Engineer: The target is an Hpt domain-containing protein from an unclassified Lachnospiraceae bacterium, and the sequence shown may be only one domain of it. The binder is a nanobody. Both chains are numbered sequentially as shown.
Target sequence: MTLREFYDKNGSLDSMMATIPSEAAILRLLGMLTKDETLEELKNAVEANDAPLAFRAAHTLKGTLMNLQITGVQKKASDVTEALRNASSVDEAAMLLPILEEDYHDMMEDLKELLASSAS
Starting nanobody: QVQLVESGGGLVQAGGSLRLSCGASGTPVSRLIMGWYRQASGKQRELVASILRDGSTRYADSVKGRFTISRDNAKNTVYLQMNSLKPEDTAVYYCKAILRLRRGLPHYWGQGTQVTVSS

Folding the sequences together gives this model.
């Protein structure tokens, strides 16, 4: 999988290149995403019914995906963020979270394939 | 242990109606957060409709005004009434429940039921 193929499926390479005009730099930033724990923090906060903590995790995840121009998954993170904004419980977000998790997992599988191809 | 069984899927002409049923066992449906998801071939799964424990409902924009989620506590069942069906509504439809415990938030899925809308 090439960087172009990854972004054709998951976002916008042109938008990412407009901000960071270096494929090597983009690949390093994407590599950092494989170590990101924000989705796990979001899942844990939702399980604990901690809406303020869940909101902060969802908002952080949305921002990270936006900065990397991973627009498909970013939209799902935004939906979860809005369900948690000033929420008294996590219940609505808990219904949206499986959709975000599936999309994030699919993107992460593509990313791992991209990075494996780039490391050889 | 909560179990969910969907029924009511099938083949229908465009403009027609179907009612999906999701029978729950293991706990009263009034204690569950429940919803319907769908996945069309080659597409990502989407949340179609949900009903929260207080009875409030949520709908995807694509189905607002055409689909209605409801809950029958006596039959321990959640329904999705689908009216004015379109070919774009063709998908496998999944019932889902979330049970809030004092510790934990277990998720339960049904097996899925196919809805096919022919033009």
């Amino acid at each position: 999988m090439t960087l172009r193929e990854f972004y054709d499926k998951n976002g916008s390479l042109d938008s990412m290149m407009a901000t960071i005009p270096s494929e090597a730099a983009i690949l390093r930033l994407l590599g950092m995403l494989t170590k990101d724990e924000t989705l796990e923090e979001l899942k844990n906060a939702v399980e604990a019914n901690d809406a303020p903590l869940a909101f902060r995790a969802a908002h952080t995840l949305k921002g990270t995906l936006m900065n990397l121009q991973i627009t498909g998954v970013q939209k799902k993170a935004s939906d979860v963020t809005e369900a948690l904004r000033n929420a008294s419980s996590v219940d609505e977000a808990a219904m949206l979270l499986p959709i975000l998790e599936e999309d994030y997992h699919d993107m992460m599988e593509d990313l791992k394939e991209l990075l494996a191809s780039s490391a050889s | 242990q909560v179990q969910l069984v969907e029924s009511g899927g099938g083949l229908v002409q465009a403009g027609g109606s179907l009612r999906l049923s999701c029978g729950a066992s293991g706990t009263p449906v009034s204690r569950l957060i429940m919803g319907w998801y769908r996945q069309a071939s080659g597409k990502q799964r989407e949340l179609v409709a949900s009903i929260l424990r207080d009875g409030s409902t949520r709908y995807a924009d694509s189905v607002k005004g055409r689909f209605t989620i409801s809950r029958d506590n006596a039959k321990n069942t959640v329904y999705l009434q689908m009216n004015s069906l379109k070919p774009e509504d063709t998908a496998v439809y999944y019932c889902k429940a979330i049970l809030r415990l004092r510790r934990g938030l277990p998720h339960y899925w049904g097996q899925g039921t196919q809805v096919t809308v022919s033009s």
What does the site look like?

Analyst: It is mostly helical, mixing greasy residues such as M95, L96 and I99 with acidic ones such as D91, E92 and E102. In the starting model, the nanobody's I33, S50 and I98 pack on the target's M95. Its R53 and R100 form salt bridges with D91, R58 pairs with E92, and R45 pairs with E102. Binder Y37 hydrogen-bonds to the backbone of M95. All of this is computed: a structure prediction model's view of the interface, not a laboratory assay, sets every label below.

Engineer: The first mutant carries G to I at position 35, in CDR1, and L to K at position 105, in CDR3. How does it fare?

Analyst: The pair is predicted to be strongly damaging. G35 only grazes the target's M95, and L105 lies lightly against V46, E47 and A94. The mutant has no confidently modelled pose, so there are no new contacts to compare. Lysine's charge may suit V46 and A94 poorly, but the two edits can't be separated. The start remains the running best.

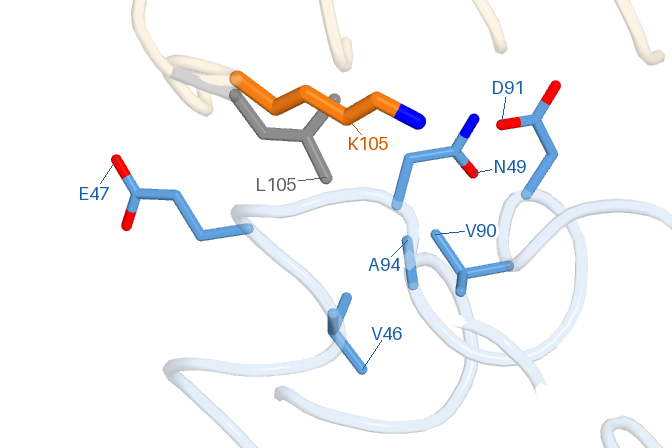
L to K at position 105, laid onto the earlier pose, near target residues V46, E47, N49, V90, D91 and A94; the old side chain is gray, the new one orange and the target blue. The close-ups each come from a single predicted structure, whose polar contacts are dashed; the description keeps to bonds found in a majority of the models.

Engineer: What about a single edit in CDR3, G to R at position 104?

Analyst: It is predicted to be damaging. G104 sits at the edge of the interface, just brushing the target's E47. An arginine could in principle attract that acid, yet the model finds no reliable placement for this mutant, and the contacts don't say why. The start stays in place.

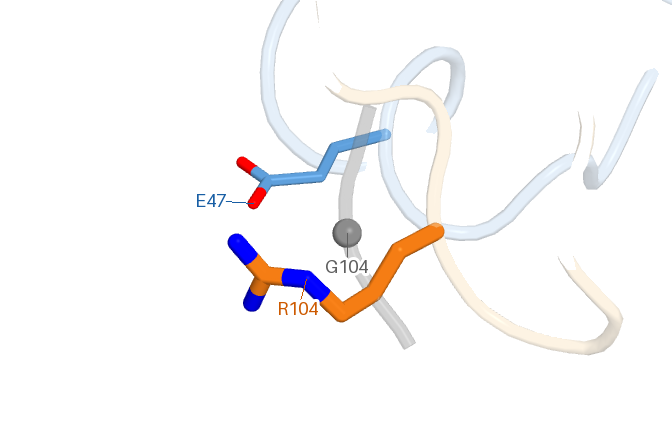
G to R at position 104, near target residue E47.

Engineer: The next mutant has three edits: I to N at position 33, G to M at position 35, and L to H at position 105.

Analyst: Together they are predicted to be strongly damaging. I33 packs on the target's D91 and M95, while G35 and L105 make only light contact. Again the pose is too uncertain to read. Swapping I33 for polar asparagine probably gives up greasy contact with M95, but any of the three edits could be responsible. None is kept.

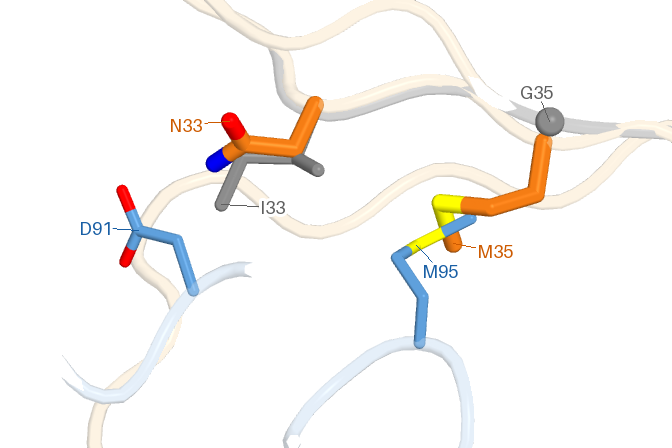
I to N at position 33 and G to M at position 35, laid onto the earlier pose, near target residues D91 and M95.

Engineer: Now I to R at position 33, L to W at position 105, and H to Y at position 107, also in CDR3.

Analyst: This mutant is predicted to be strongly damaging too. H107 has slight contact with the target's A94 and P98, so all three positions lie at or near the interface. Arginine at 33 might be expected to like D91, but no trustworthy pose shows it doing so. Two much larger side chains arrive at the same time, perhaps too bulky for the space, and the blame can't be divided. The start is still the running best.

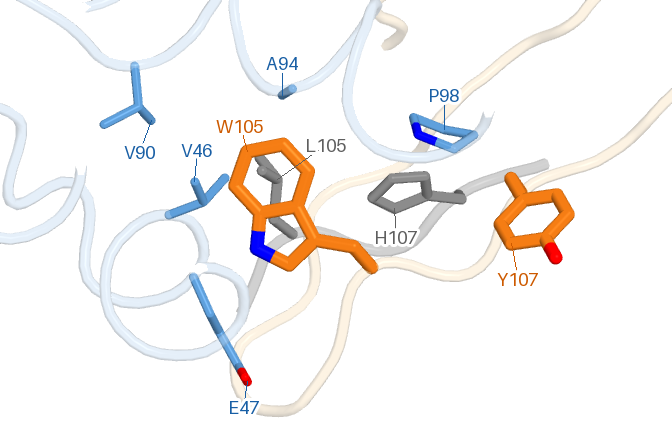
L to W at position 105 and H to Y at position 107, near target residues V46, E47, V90, A94 and P98.

Engineer: In CDR2, S to Y at position 50, alone?

Analyst: That edit is predicted to be advantageous. S50 packs only on the target's M95. Y50 packs on E92, M95 and L96 and adds a hydrogen bond to E92. Tyrosine likely suits this spot because its ring can cover greasy residues while its hydroxyl serves the acid. Binder Q44 loses its packing on D103, evidently an affordable cost. Y50 is carried forward.

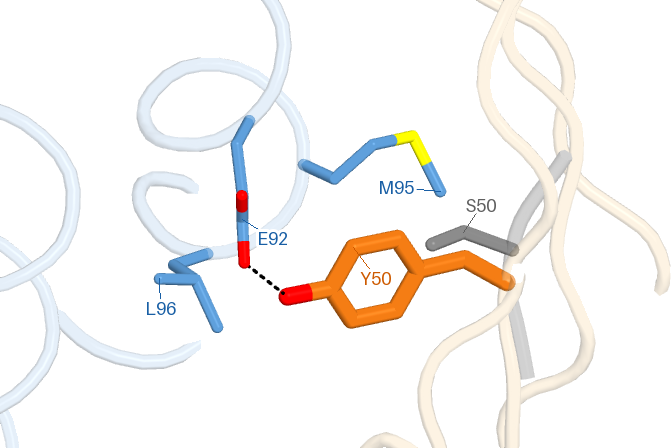
S to Y at position 50, near target residues E92, M95 and L96.

Engineer: With Y50 in place, try R to Q at position 53, in CDR2, plus K to Y at position 96, in CDR3.

Analyst: The pair is predicted to be tolerated, with no real change. Q53 loses the salt bridge to the target's D91 and merely grazes it. Y96, though, packs on M95 and P98, where K96 had little contact. The aromatic gain may offset the lost charge pairing, though neither edit is tested alone. The running best keeps R53 and K96.

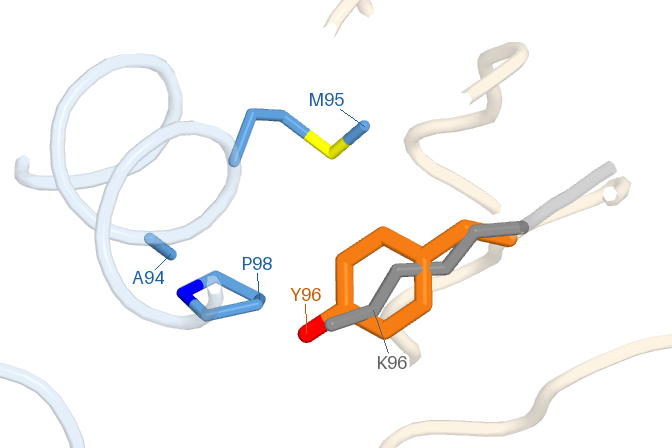
K to Y at position 96, near target residues A94, M95 and P98.

Engineer: Next, I to S at position 33 and R to N at position 100, in CDR3.

Analyst: This pair is predicted to be strongly advantageous. I33 packs on the target's D91 and M95; S33 packs on D91 and hydrogen-bonds to it. R100 packs on N49 and has a salt bridge with D91; N100 hydrogen-bonds to both. Small polar side chains seem to fit this polar patch well, even at the price of a salt bridge. Binder K96 also gains a hydrogen bond to the backbone of A94. The edits share the credit, and S33 and N100 join Y50 in the running best.

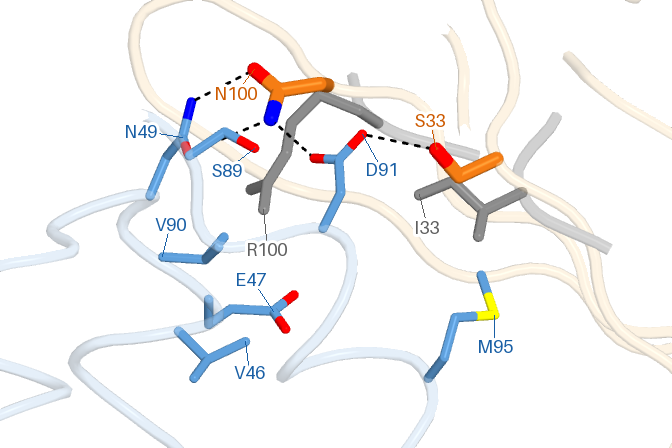
I to S at position 33 and R to N at position 100, near target residues V46, E47, N49, S89, V90, D91 and M95.

Engineer: Now Y to S at position 50, N to R at position 100, and L to I at position 105.

Analyst: The trio is predicted to be damaging. S50 keeps only a faint touch on the target's M95, losing the bond to E92. R100 packs on N49 but makes no hydrogen bond to N49 or D91. I105 packs on N49 and gives up the backbone pairing with E47 that L105 has in the running best. The lost polar contacts probably hurt, but the edits aren't separated here. All three are dropped.

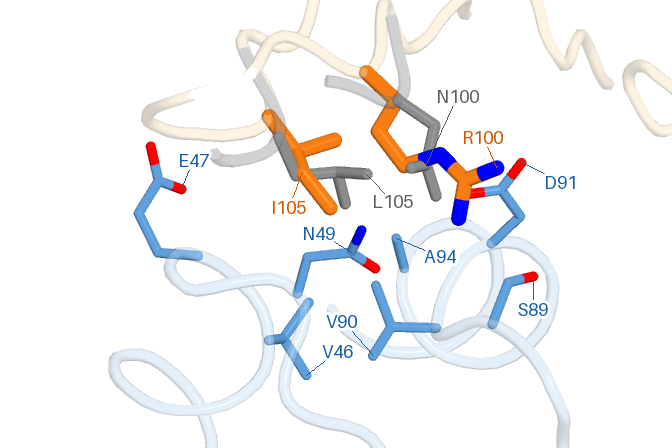
N to R at position 100 and L to I at position 105, near target residues V46, E47, N49, S89, V90, D91 and A94.

Engineer: And L to I at position 105 on its own?

Analyst: Alone, it is predicted to be tolerated. I105 loses the backbone pairing and packing with the target's E47, but packs on N49 and V90. Both side chains are greasy and similar in size, which may be why little changes. So this edit by itself is unlikely to account for the previous mutant's loss. L105 stays.

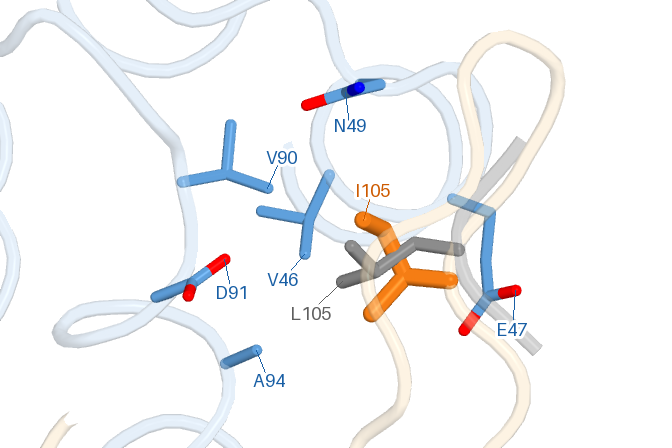
L to I at position 105, near target residues V46, E47, N49, V90, D91 and A94.

Engineer: Next come R to P at position 53, L to R at position 101, in CDR3, and G to E at position 104.

Analyst: They are predicted to be strongly damaging together. R53 holds a salt bridge with the target's D91, the backbone of L101 hydrogen-bonds to N49, and G104 lies near E47. The mutant's pose can't be trusted. Proline can't replace the arginine's charge, and a glutamate near E47 risks repulsion; either could contribute. The running best is unchanged.

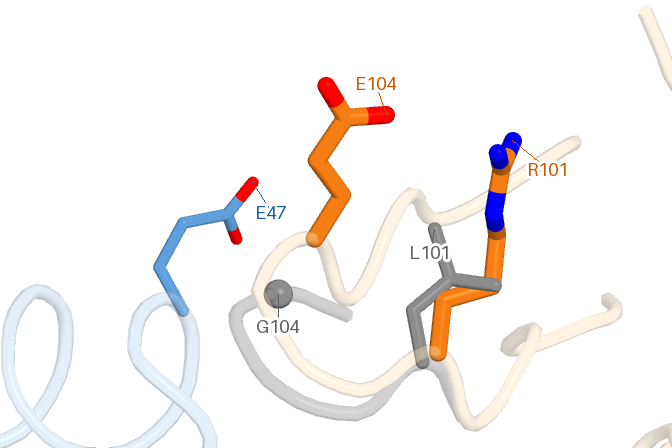
L to R at position 101 and G to E at position 104, laid onto the earlier pose, near target residue E47.

Engineer: What of R to Y at position 53 with R to G at position 103, in CDR3?

Analyst: This pair is predicted to be strongly damaging. R53 pairs with the target's D91, while R103 has no steady contact. Losing the salt bridge may matter, but glutamine at 53 was tolerated alongside Y96, so that loss alone is not a full explanation. With no dependable pose, the cause stays open, and both arginines remain.

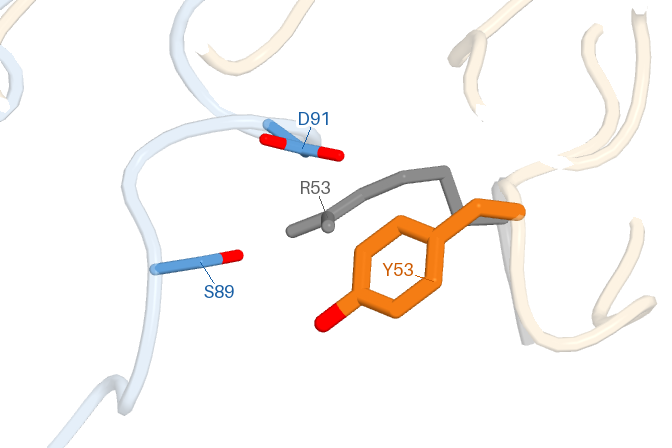
R to Y at position 53, laid onto the earlier pose, near target residues S89 and D91.

Engineer: G to F at position 104, alone?

Analyst: It is predicted to be tolerated. F104 still only skims the target's E47, much as G104 does, so the large ring adds little. Binder S33 loses its packing on D91, without visible consequence for the ranking. G104 is retained.

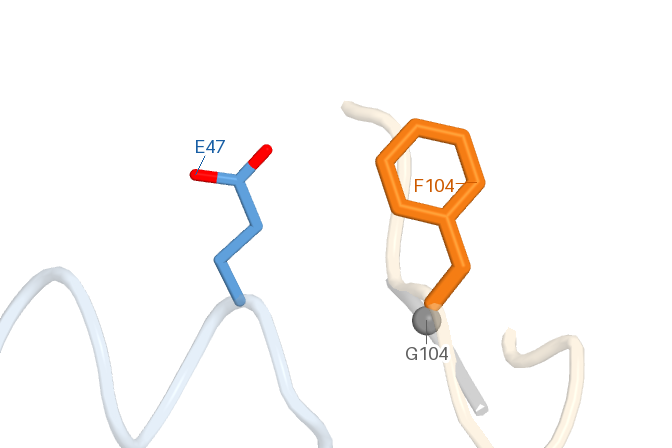
G to F at position 104, near target residue E47.

Engineer: Then N to S at position 100, G to T at position 104, and L to V at position 105.

Analyst: As a group, these are predicted to be advantageous. S100 keeps the hydrogen bond to the target's D91 but drops the one to N49. T104 lightly touches E47, A48 and N49. V105 keeps the backbone pairing with E47 and packs on N49 as well as E47 and V90. The smaller valine may settle better here, though no edit can claim the gain alone. All three enter the running best, beside S33 and Y50.

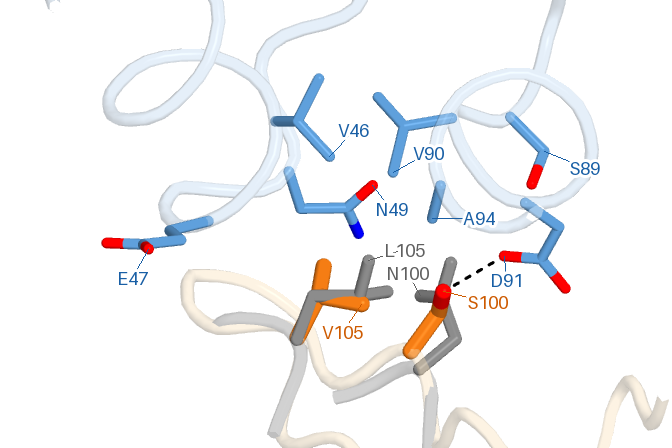
N to S at position 100 and L to V at position 105, near target residues V46, E47, N49, S89, V90, D91 and A94.

Engineer: From there, Y to S at position 50, S to A at position 100, and V to L at position 105.

Analyst: This mutant is predicted to be damaging. S50 again sheds the contacts with the target's E92 and L96, and A100, lacking a polar group, loses the hydrogen bond to D91. L105 keeps its pairing with E47 and even adds packing on V46. The losses at 50 and 100 are therefore the likelier causes, though unseparated. Nothing is carried over.

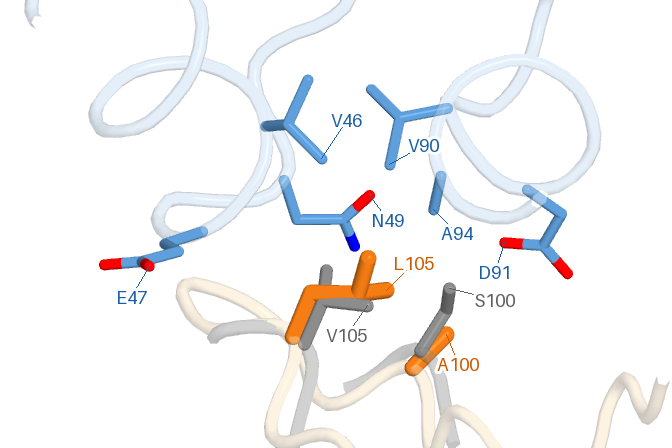
S to A at position 100 and V to L at position 105, near target residues V46, E47, N49, V90, D91 and A94.

Engineer: L to I at position 52, in CDR2, R to I at position 53, and V to L at position 105?

Analyst: The combination is predicted to be strongly damaging. L52 packs on the target's D91 and E92, and R53 has its salt bridge with D91. Isoleucine can't supply that charge, a plausible part of the problem, but no confident pose survives to confirm it. The running best stands.

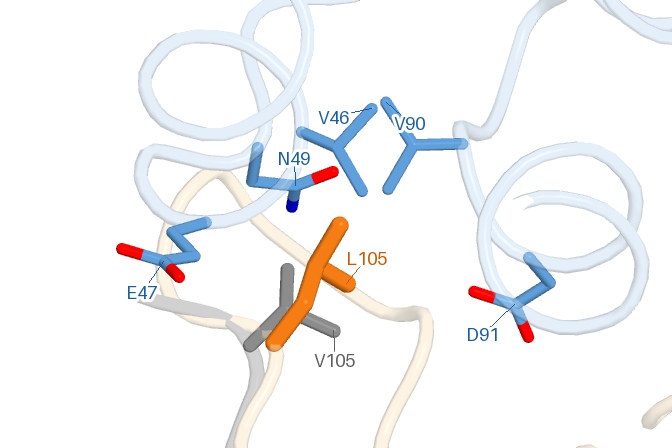
V to L at position 105, laid onto the earlier pose, near target residues V46, E47, N49, V90 and D91.

Engineer: And M to F at position 34, in CDR1, with G to Q at position 35 and V to I at position 105?

Analyst: Also predicted to be strongly damaging. M34 and G35 both sit lightly against the target's M95, and V105 pairs with E47. The model can't place this mutant reliably. Two larger side chains in CDR1 may crowd the area, but that is only an inference. The edits are discarded.

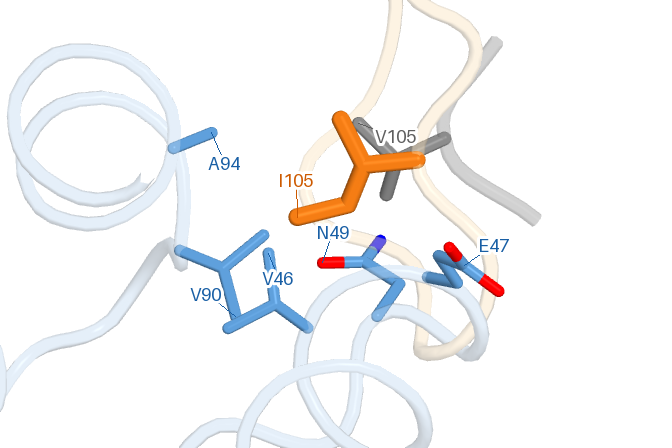
V to I at position 105, laid onto the earlier pose, near target residues V46, E47, N49, V90 and A94.

Engineer: Which design finishes as the overall best?

Analyst: The one with S33, Y50, S100, T104 and V105, predicted to be strongly advantageous over the start.
Final nanobody: QVQLVESGGGLVQAGGSLRLSCGASGTPVSRLSMGWYRQASGKQRELVAYILRDGSTRYADSVKGRFTISRDNAKNTVYLQMNSLKPEDTAVYYCKAILSLRRTVPHYWGQGTQVTVSS

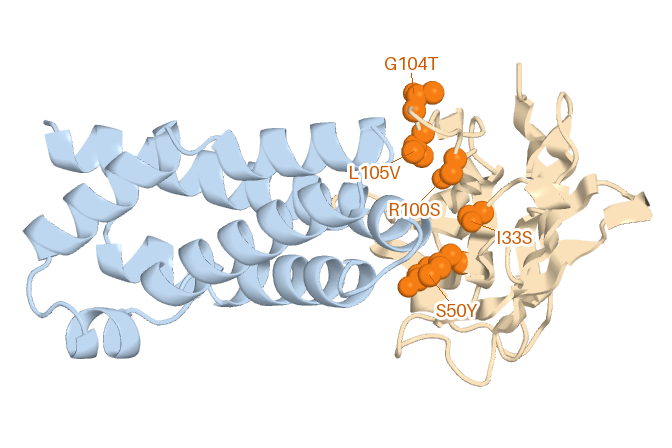
The whole final complex, target pale blue and binder pale orange, with side chains that differ from the start as orange spheres.

Engineer: So what does this target want from a binder?

Analyst: The predictions favor tyrosine at position 50 most clearly: it helps alone, and both mutants that return it to serine lose ground, though in company. Facing D91, they favor small polar side chains at 33 and 100, with serine at both in the final design. Asparagine or arginine at 33 appears only in failing groups. Keep arginine at 53 for D91; glutamine passes alongside Y96, while proline, tyrosine and isoleucine appear only in strongly damaging mutants. R58 and R45 hold salt bridges with E92 and E102 in both the starting and final models.

At 105, a modest greasy residue suits the stretch around E47, N49 and V90, whereas lysine, histidine and tryptophan occur only in failing combinations. Position 104 is harder to read: phenylalanine is tolerated, arginine is damaging, and threonine belongs to a winning trio. Finally, be wary of replacing G35: isoleucine, methionine and glutamine all coincide with strong losses, though never alone.